The target is a GIN domain-containing auto-transporter adhesin head protein from Bergeyella zoohelcum, possibly just one domain of it. All structures and binding effects here are inferred by computation, not observed.

Target sequence: MIKKMLLSTMMVVSGVTMISCNRDDDRINKETENSEIGAISLKEFSLEKTEISVKRGKTEKIRILSGNGNYNYTQNLQVAIINLSKDKEYLEITALQDGGTASTHVTDIKSGKRIKITIHTTK

Starting minibinder, 66 residues: SELYVDEAELVNDDVRRRIRDILRREGRLTLRVRDKDGRKFTVYAELDEDGDPFGMSSNSNEPYDN

The site is mostly strands. The binder's fourth strand and following loop pair with the target backbone from Y71 to L77, its third strand lies against target L77, I81 and N83, and its helices reach target R56 and L96. This design is our first running best.

## Step 1: positions 46 and 59

We begin with E46->D + N59->L. E46, on strand 3, has no steady contact, while loop residue N59 hydrogen-bonds to target G69, N70 and Y71. The variant is predicted to associate far less readily than the running best. The pose shifts and L59 only grazes the target, probably because leucine cannot replace the amide's hydrogen bonds.

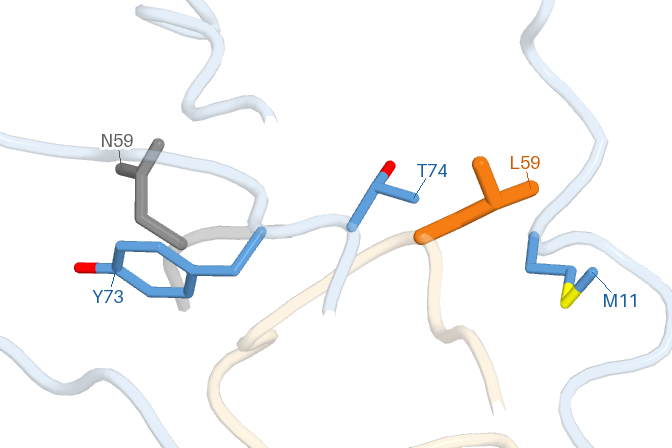
N59->L, with the old binder laid onto the new pose: old side chain gray, new one orange, and target M11, Y73 and T74 blue. Here and below, any dashes link polar atoms that lie close in one sampled model; the discussion ignores those that don't recur across predictions.

## Step 2: positions 10, 49 and 53

Next is L10->M + E49->Y + P53->D. L10, on helix 1, rests against target I81 and L96, loop residue E49 brushes target K4, and P53 pairs with the target L77 backbone. In the model, this binder falls far short of the running best. M10 keeps its contacts and D53 hydrogen-bonds to target Q78, but the pose shifts and the strand pairing slips, a plausible cause.

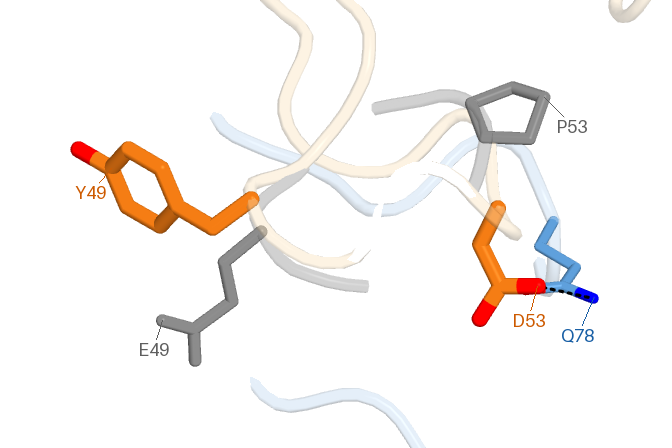
P53->D and E49->Y with target Q78, the old binder laid onto the new pose.

## Step 3: positions 7, 56 and 60

In E7->I + M56->H + S60->D, the old E7 hydrogen-bonds from helix 1 to target T94, M56 grazes target Y73, and S60 has no steady partner. With these in, predicted affinity rises, giving a new running best. I7 settles against target I81, while H56 and D60 make only glancing contacts. The added hydrophobic packing may explain the gain, though no substitution is isolated.

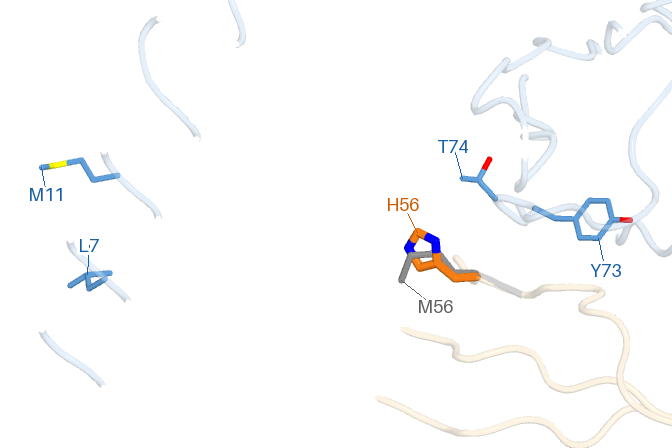
M56->H with target L7, M11, Y73 and T74.

## Step 4: positions 53, 55 and 61

P53->T + G55->V + N61->Q changes two strand residues that pair with target L77 and Q75, and a loop residue near target N70. The combination is predicted to weaken binding. V55 meets target L77 and Q61 hydrogen-bonds to target N83, but the pose shifts and both backbone pairings go, which seems the greater cost.

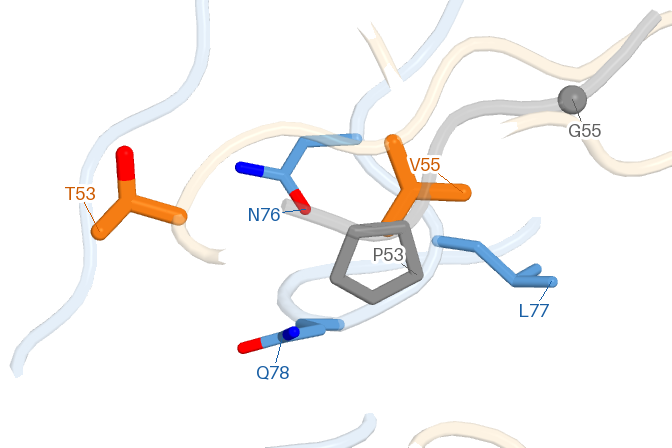
P53->T and G55->V with target N76, L77 and Q78, the old binder laid onto the new pose.

## Step 5: positions 45 and 59

Now take A45->F + N59->F. A45 skims target L77, while N59 in this running best hydrogen-bonds to target Y71, Y73 and N83. The variant ranks far lower for computed binding. F45 leans on target L77 and F59 on target Y73, but the rings apparently cannot repay the lost hydrogen bonds.

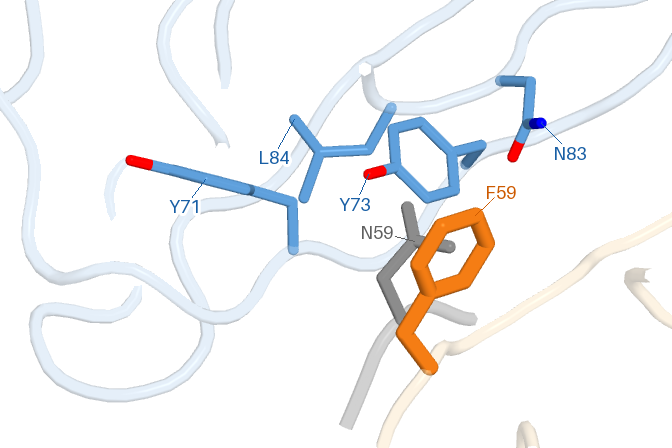
N59->F with target Y71, Y73, N83 and L84.

## Step 6: positions 54 and 59

F54->Y + N59->H replaces the same asparagine and a strand 4 ring that brushes target Q75 and L77. Modelled binding underperforms the running best. Y54 stays peripheral, and H59 simply rests against target N70. Polarity alone seems insufficient to reproduce asparagine's hydrogen bonds.

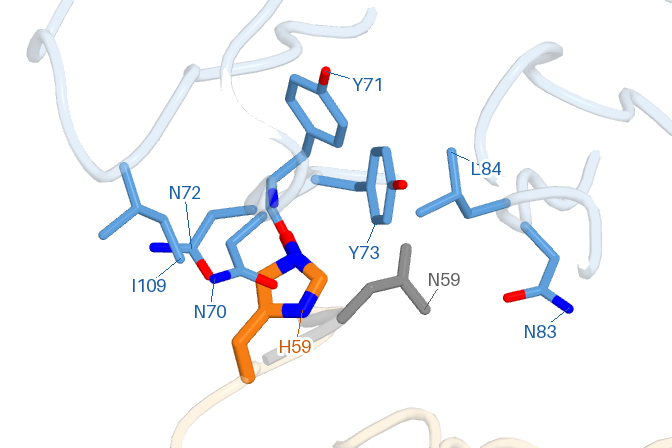
N59->H with target N70, Y71, N72, Y73, N83, L84 and I109.

## Step 7: positions 10, 11 and 54

L10->F + V11->E + F54->Y mainly concerns helix 1, where L10 touches target L96 and V11 fits against target R56, G57 and L96. The variant is expected to associate far less readily. F10 adds target I81 and Y54 changes little, while E11 keeps only its backbone hydrogen bond to target R56. A carboxylate probably suits this partly greasy patch poorly.

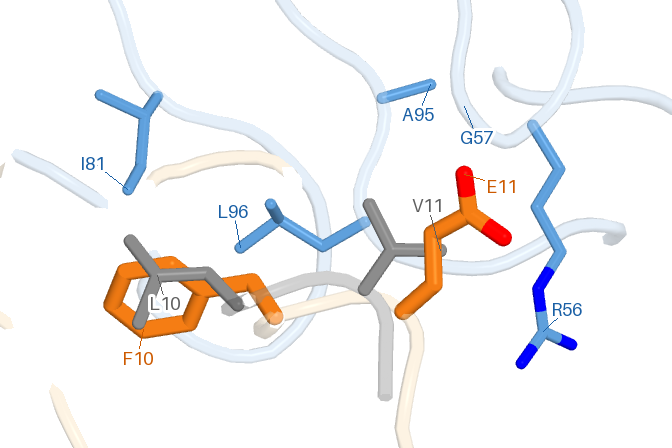
V11->E and L10->F with target R56, G57, I81, A95 and L96.

## Step 8: positions 11, 57 and 61

V11->Y + S57->W + N61->F puts rings in place of that valine, a serine hydrogen-bonded to target Q75, and an asparagine skimming target N70. This binder is predicted to trail the running best by a wide margin. Y11 loses packing against target R56, and F61 finds no steady partner. W57 spreads over target Y73, Q75, L77, I81 and I82 but drops the serine's hydrogen bond. Excess bulk is a possible cause.

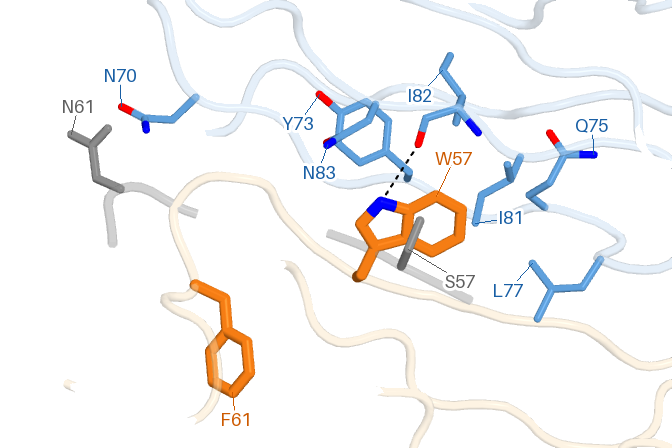
S57->W and N61->F with target N70, Y73, Q75, L77, I81, I82 and N83.

## Step 9: positions 11, 36 and 52

V11->I + K36->R + D52->F alters the valine on target L96, a loop lysine salt-bridged to target E92, and an aspartate grazing target Q78. Computed affinity roughly holds, and the running best stays. I11 keeps most of valine's contacts, R36 trades the salt bridge for a hydrogen bond to target T59, and F52 lies against target Q78. Small gains and losses may cancel.

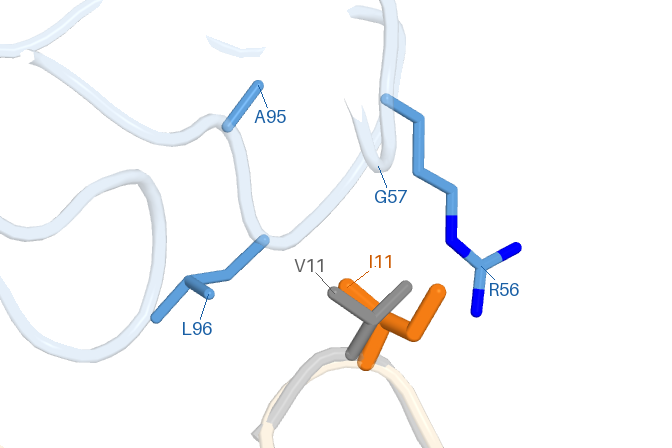
V11->I with target R56, G57, A95 and L96.

## Step 10: positions 58 and 59

S58->N + N59->S swaps neighbours at the end of strand 4. S58 hydrogen-bonds to target Y71 and N72, and N59 to target Y71, Y73 and N83. The swap is predicted to weaken binding greatly. N58 merely touches target N72, and S59 hydrogen-bonds only to target Y71, suggesting that this polar network depends on side-chain length.

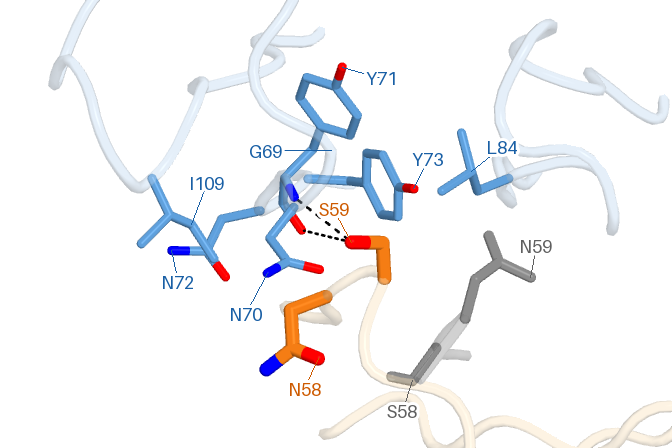
N59->S and S58->N with target G69 through Y73, L84 and I109.

## Step 11: positions 7 and 10

I7->T + L10->M returns to helix 1, where I7 contacts target I81 and L10 target L96. The variant ranks about level in predicted binding and is not carried forward. T7 moves to target T94 and M10 retains target L96, so both positions seem to allow some latitude.

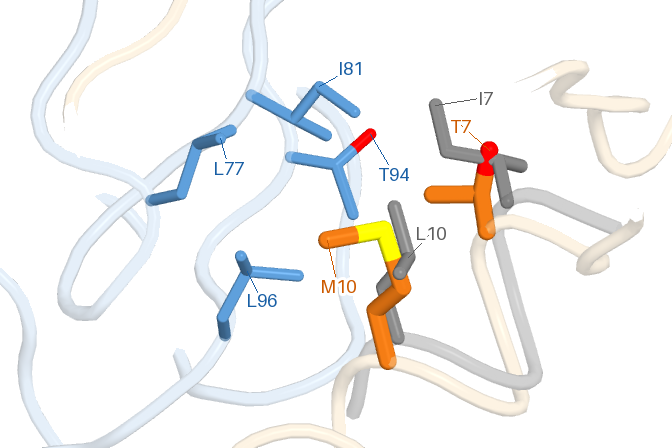
I7->T and L10->M with target L77, I81, T94 and L96.

## Step 12: positions 11, 57 and 58

V11->L + S57->L + S58->Y enlarges the valine on target L96 and the serines hydrogen-bonded to target Q75 and N72. Modelled binding falls below the running best. L11 still covers target G57 and L96, and L57 keeps its backbone pairing. Packing replaces the serines' side-chain hydrogen bonds, probably a poor trade on this polar surface.

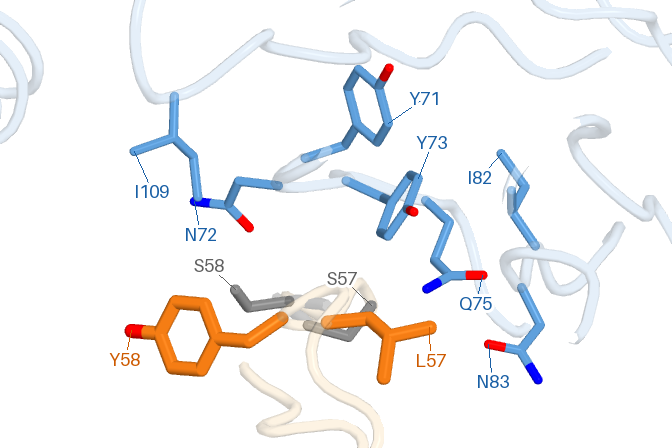
S57->L and S58->Y with target Y71, N72, Y73, Q75, I82, N83 and I109.

## Step 13: positions 7, 39 and 59

In I7->F + R39->E + N59->V, the old I7 touches target I81, R39 hydrogen-bonds from strand 3 to the target L84 backbone, and N59 holds its polar network. Predicted association is far poorer. F7 keeps target I81 and E39 forms a salt bridge with target K86, but V59 only rests against target L84. The lost hydrogen bonds at 39 and 59 are likely contributors.

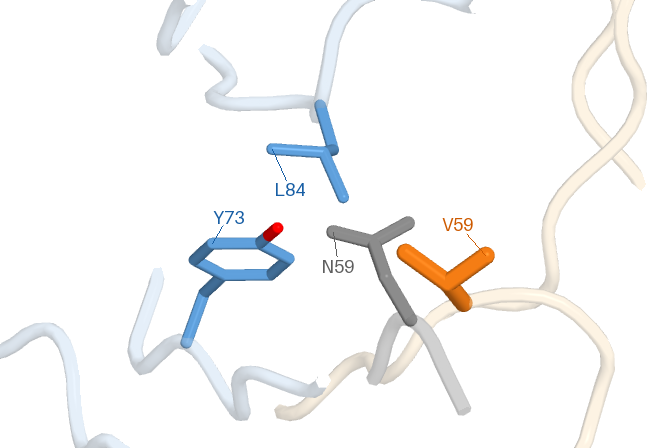
N59->V with target Y73 and L84, the old binder laid onto the new pose.

## Step 14: positions 16, 39 and 60

R16->Y + R39->Q + D60->H replaces three charged residues. R16, on helix 2, hydrogen-bonds to target Q78 and Q97, R39 contacts target L84 and K86, and D60 grazes target N70. The binder is predicted to underperform badly. No reliable pose emerges, so contacts cannot tell us why.

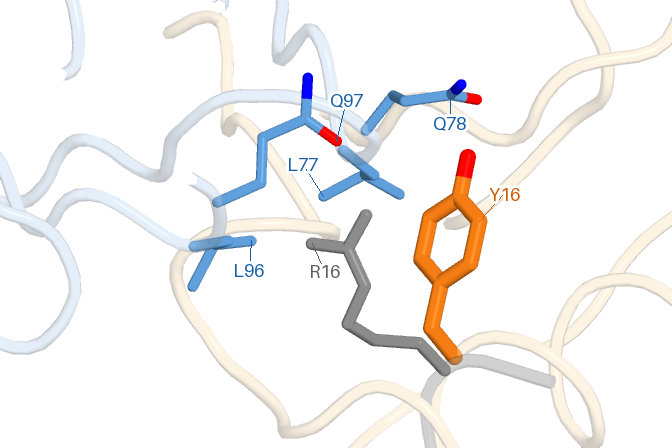
R16->Y with target L77, Q78, L96 and Q97, the variant laid onto the earlier pose.

## Step 15: positions 53, 59 and 61

P53->D + N59->F + N61->Q alters both ends of the paired segment, opposite target L77 and Y71, and a light contact with target N70. With these in, predicted affinity falls steeply. The pose is too uncertain to interpret, although each substitution has already appeared in a weaker variant.

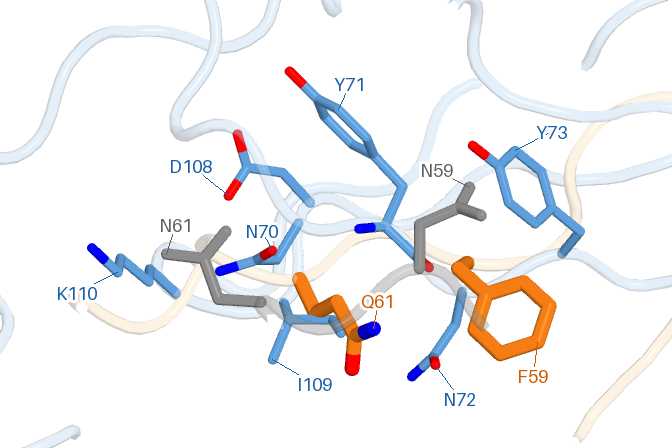
N59->F and N61->Q with target N70 through Y73 and D108 through K110, the variant laid onto the earlier pose.

## Step 16: positions 11 and 54

V11->L + F54->A lengthens the residue against target R56, G57 and L96 and trims the ring skimming target Q75 and L77. The pair is predicted to strengthen binding and becomes the running best. L11 keeps the backbone hydrogen bond to target R56 and covers target G57 and L96, while A54 stays marginal. Binder V43, S57 and S58 gain packing against target Q75, Y73 and N72, respectively. The sheet may seat more closely, through either substitution or both.

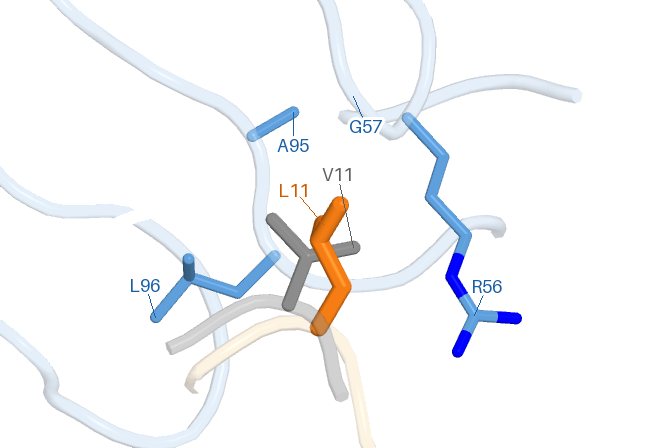
V11->L with target R56, G57, A95 and L96.

## Step 17: positions 39 and 55

Next comes R39->H + G55->S. R39 now salt-bridges to target E92 besides contacting target L84 and K86, and G55 pairs with target Q75. The variant ranks far below the running best in computed binding. H39 retains only target K86. S55 stays paired and touches target L77, which binder P53 lets go. Lost arginine bonds and crowding at 55 could both contribute.

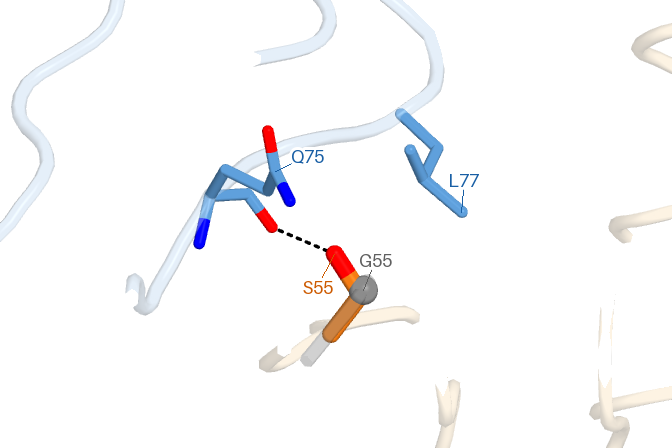
G55->S with target Q75 and L77.

## Step 18: positions 11 and 43

L11->Y + V43->A enlarges the leucine over target G57 and L96 and shrinks the strand 3 valine against target Q75, L77 and I81. Predicted binding drops far below the running best. Without a trustworthy pose, the cause remains open.

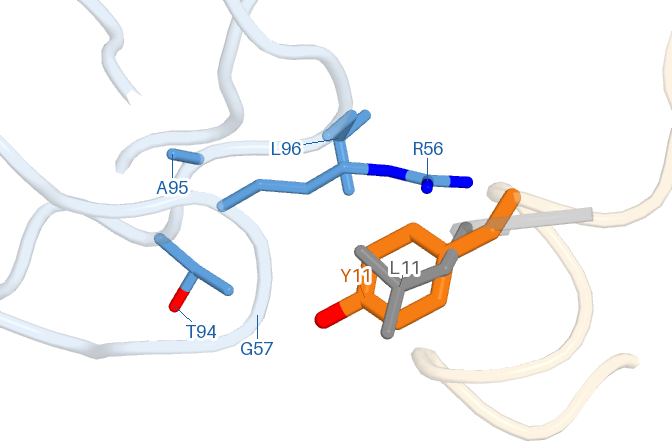
L11->Y with target R56, G57, T94, A95 and L96.

## The resulting design

The overall best comes from step 16. It carries E7->I + V11->L + F54->A + M56->H + S60->D and is predicted to bind far better than the start, with a confidently modelled interface.

Final sequence: SELYVDIAELLNDDVRRRIRDILRREGRLTLRVRDKDGRKFTVYAELDEDGDPAGHSSNDNEPYDN

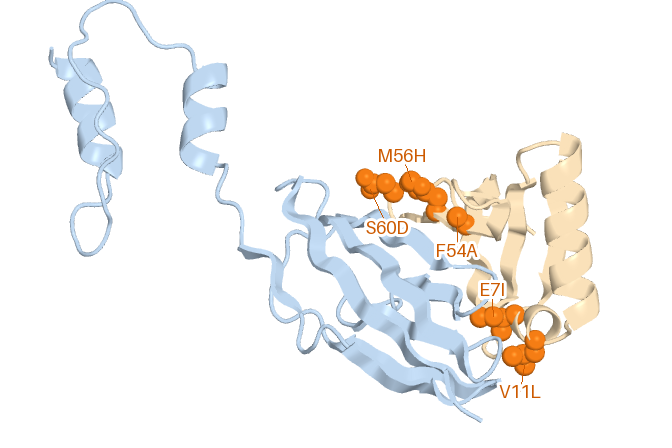
The final complex, target pale blue and binder pale orange, with side chains that differ from the start as orange spheres.

## What this target wants

The predictions favor a binder strand paired with target Y71, Y73, Q75 and L77 through binder N59, S57, G55 and P53. They favor keeping proline at 53, glycine at 55, small hydrogen-bonding serines at 57 and 58, and especially asparagine at 59. Every variant replacing that asparagine fares worse, although each also carries other substitutions. Position 54 needs no ring.

Beside the strand, the models favor hydrophobic cover for target L77, I81 and L96, supplied by binder I7, L10, L11, F41 and V43. Position 11 appears to suit valine, isoleucine or leucine, and threonine at 7 with methionine at 10 is tolerated. At the rim, the best model has salt bridges from binder D13 to target R56 and from binder R39 to target E92.

The predictions argue against glutamate or tyrosine at 11, losing arginine at 39, and trading the strand's hydrogen bonds for bulk. These cautions are inferred from combined substitutions, but extra packing along this polar edge repeatedly accompanies weaker predicted binding when hydrogen bonds are given up for it.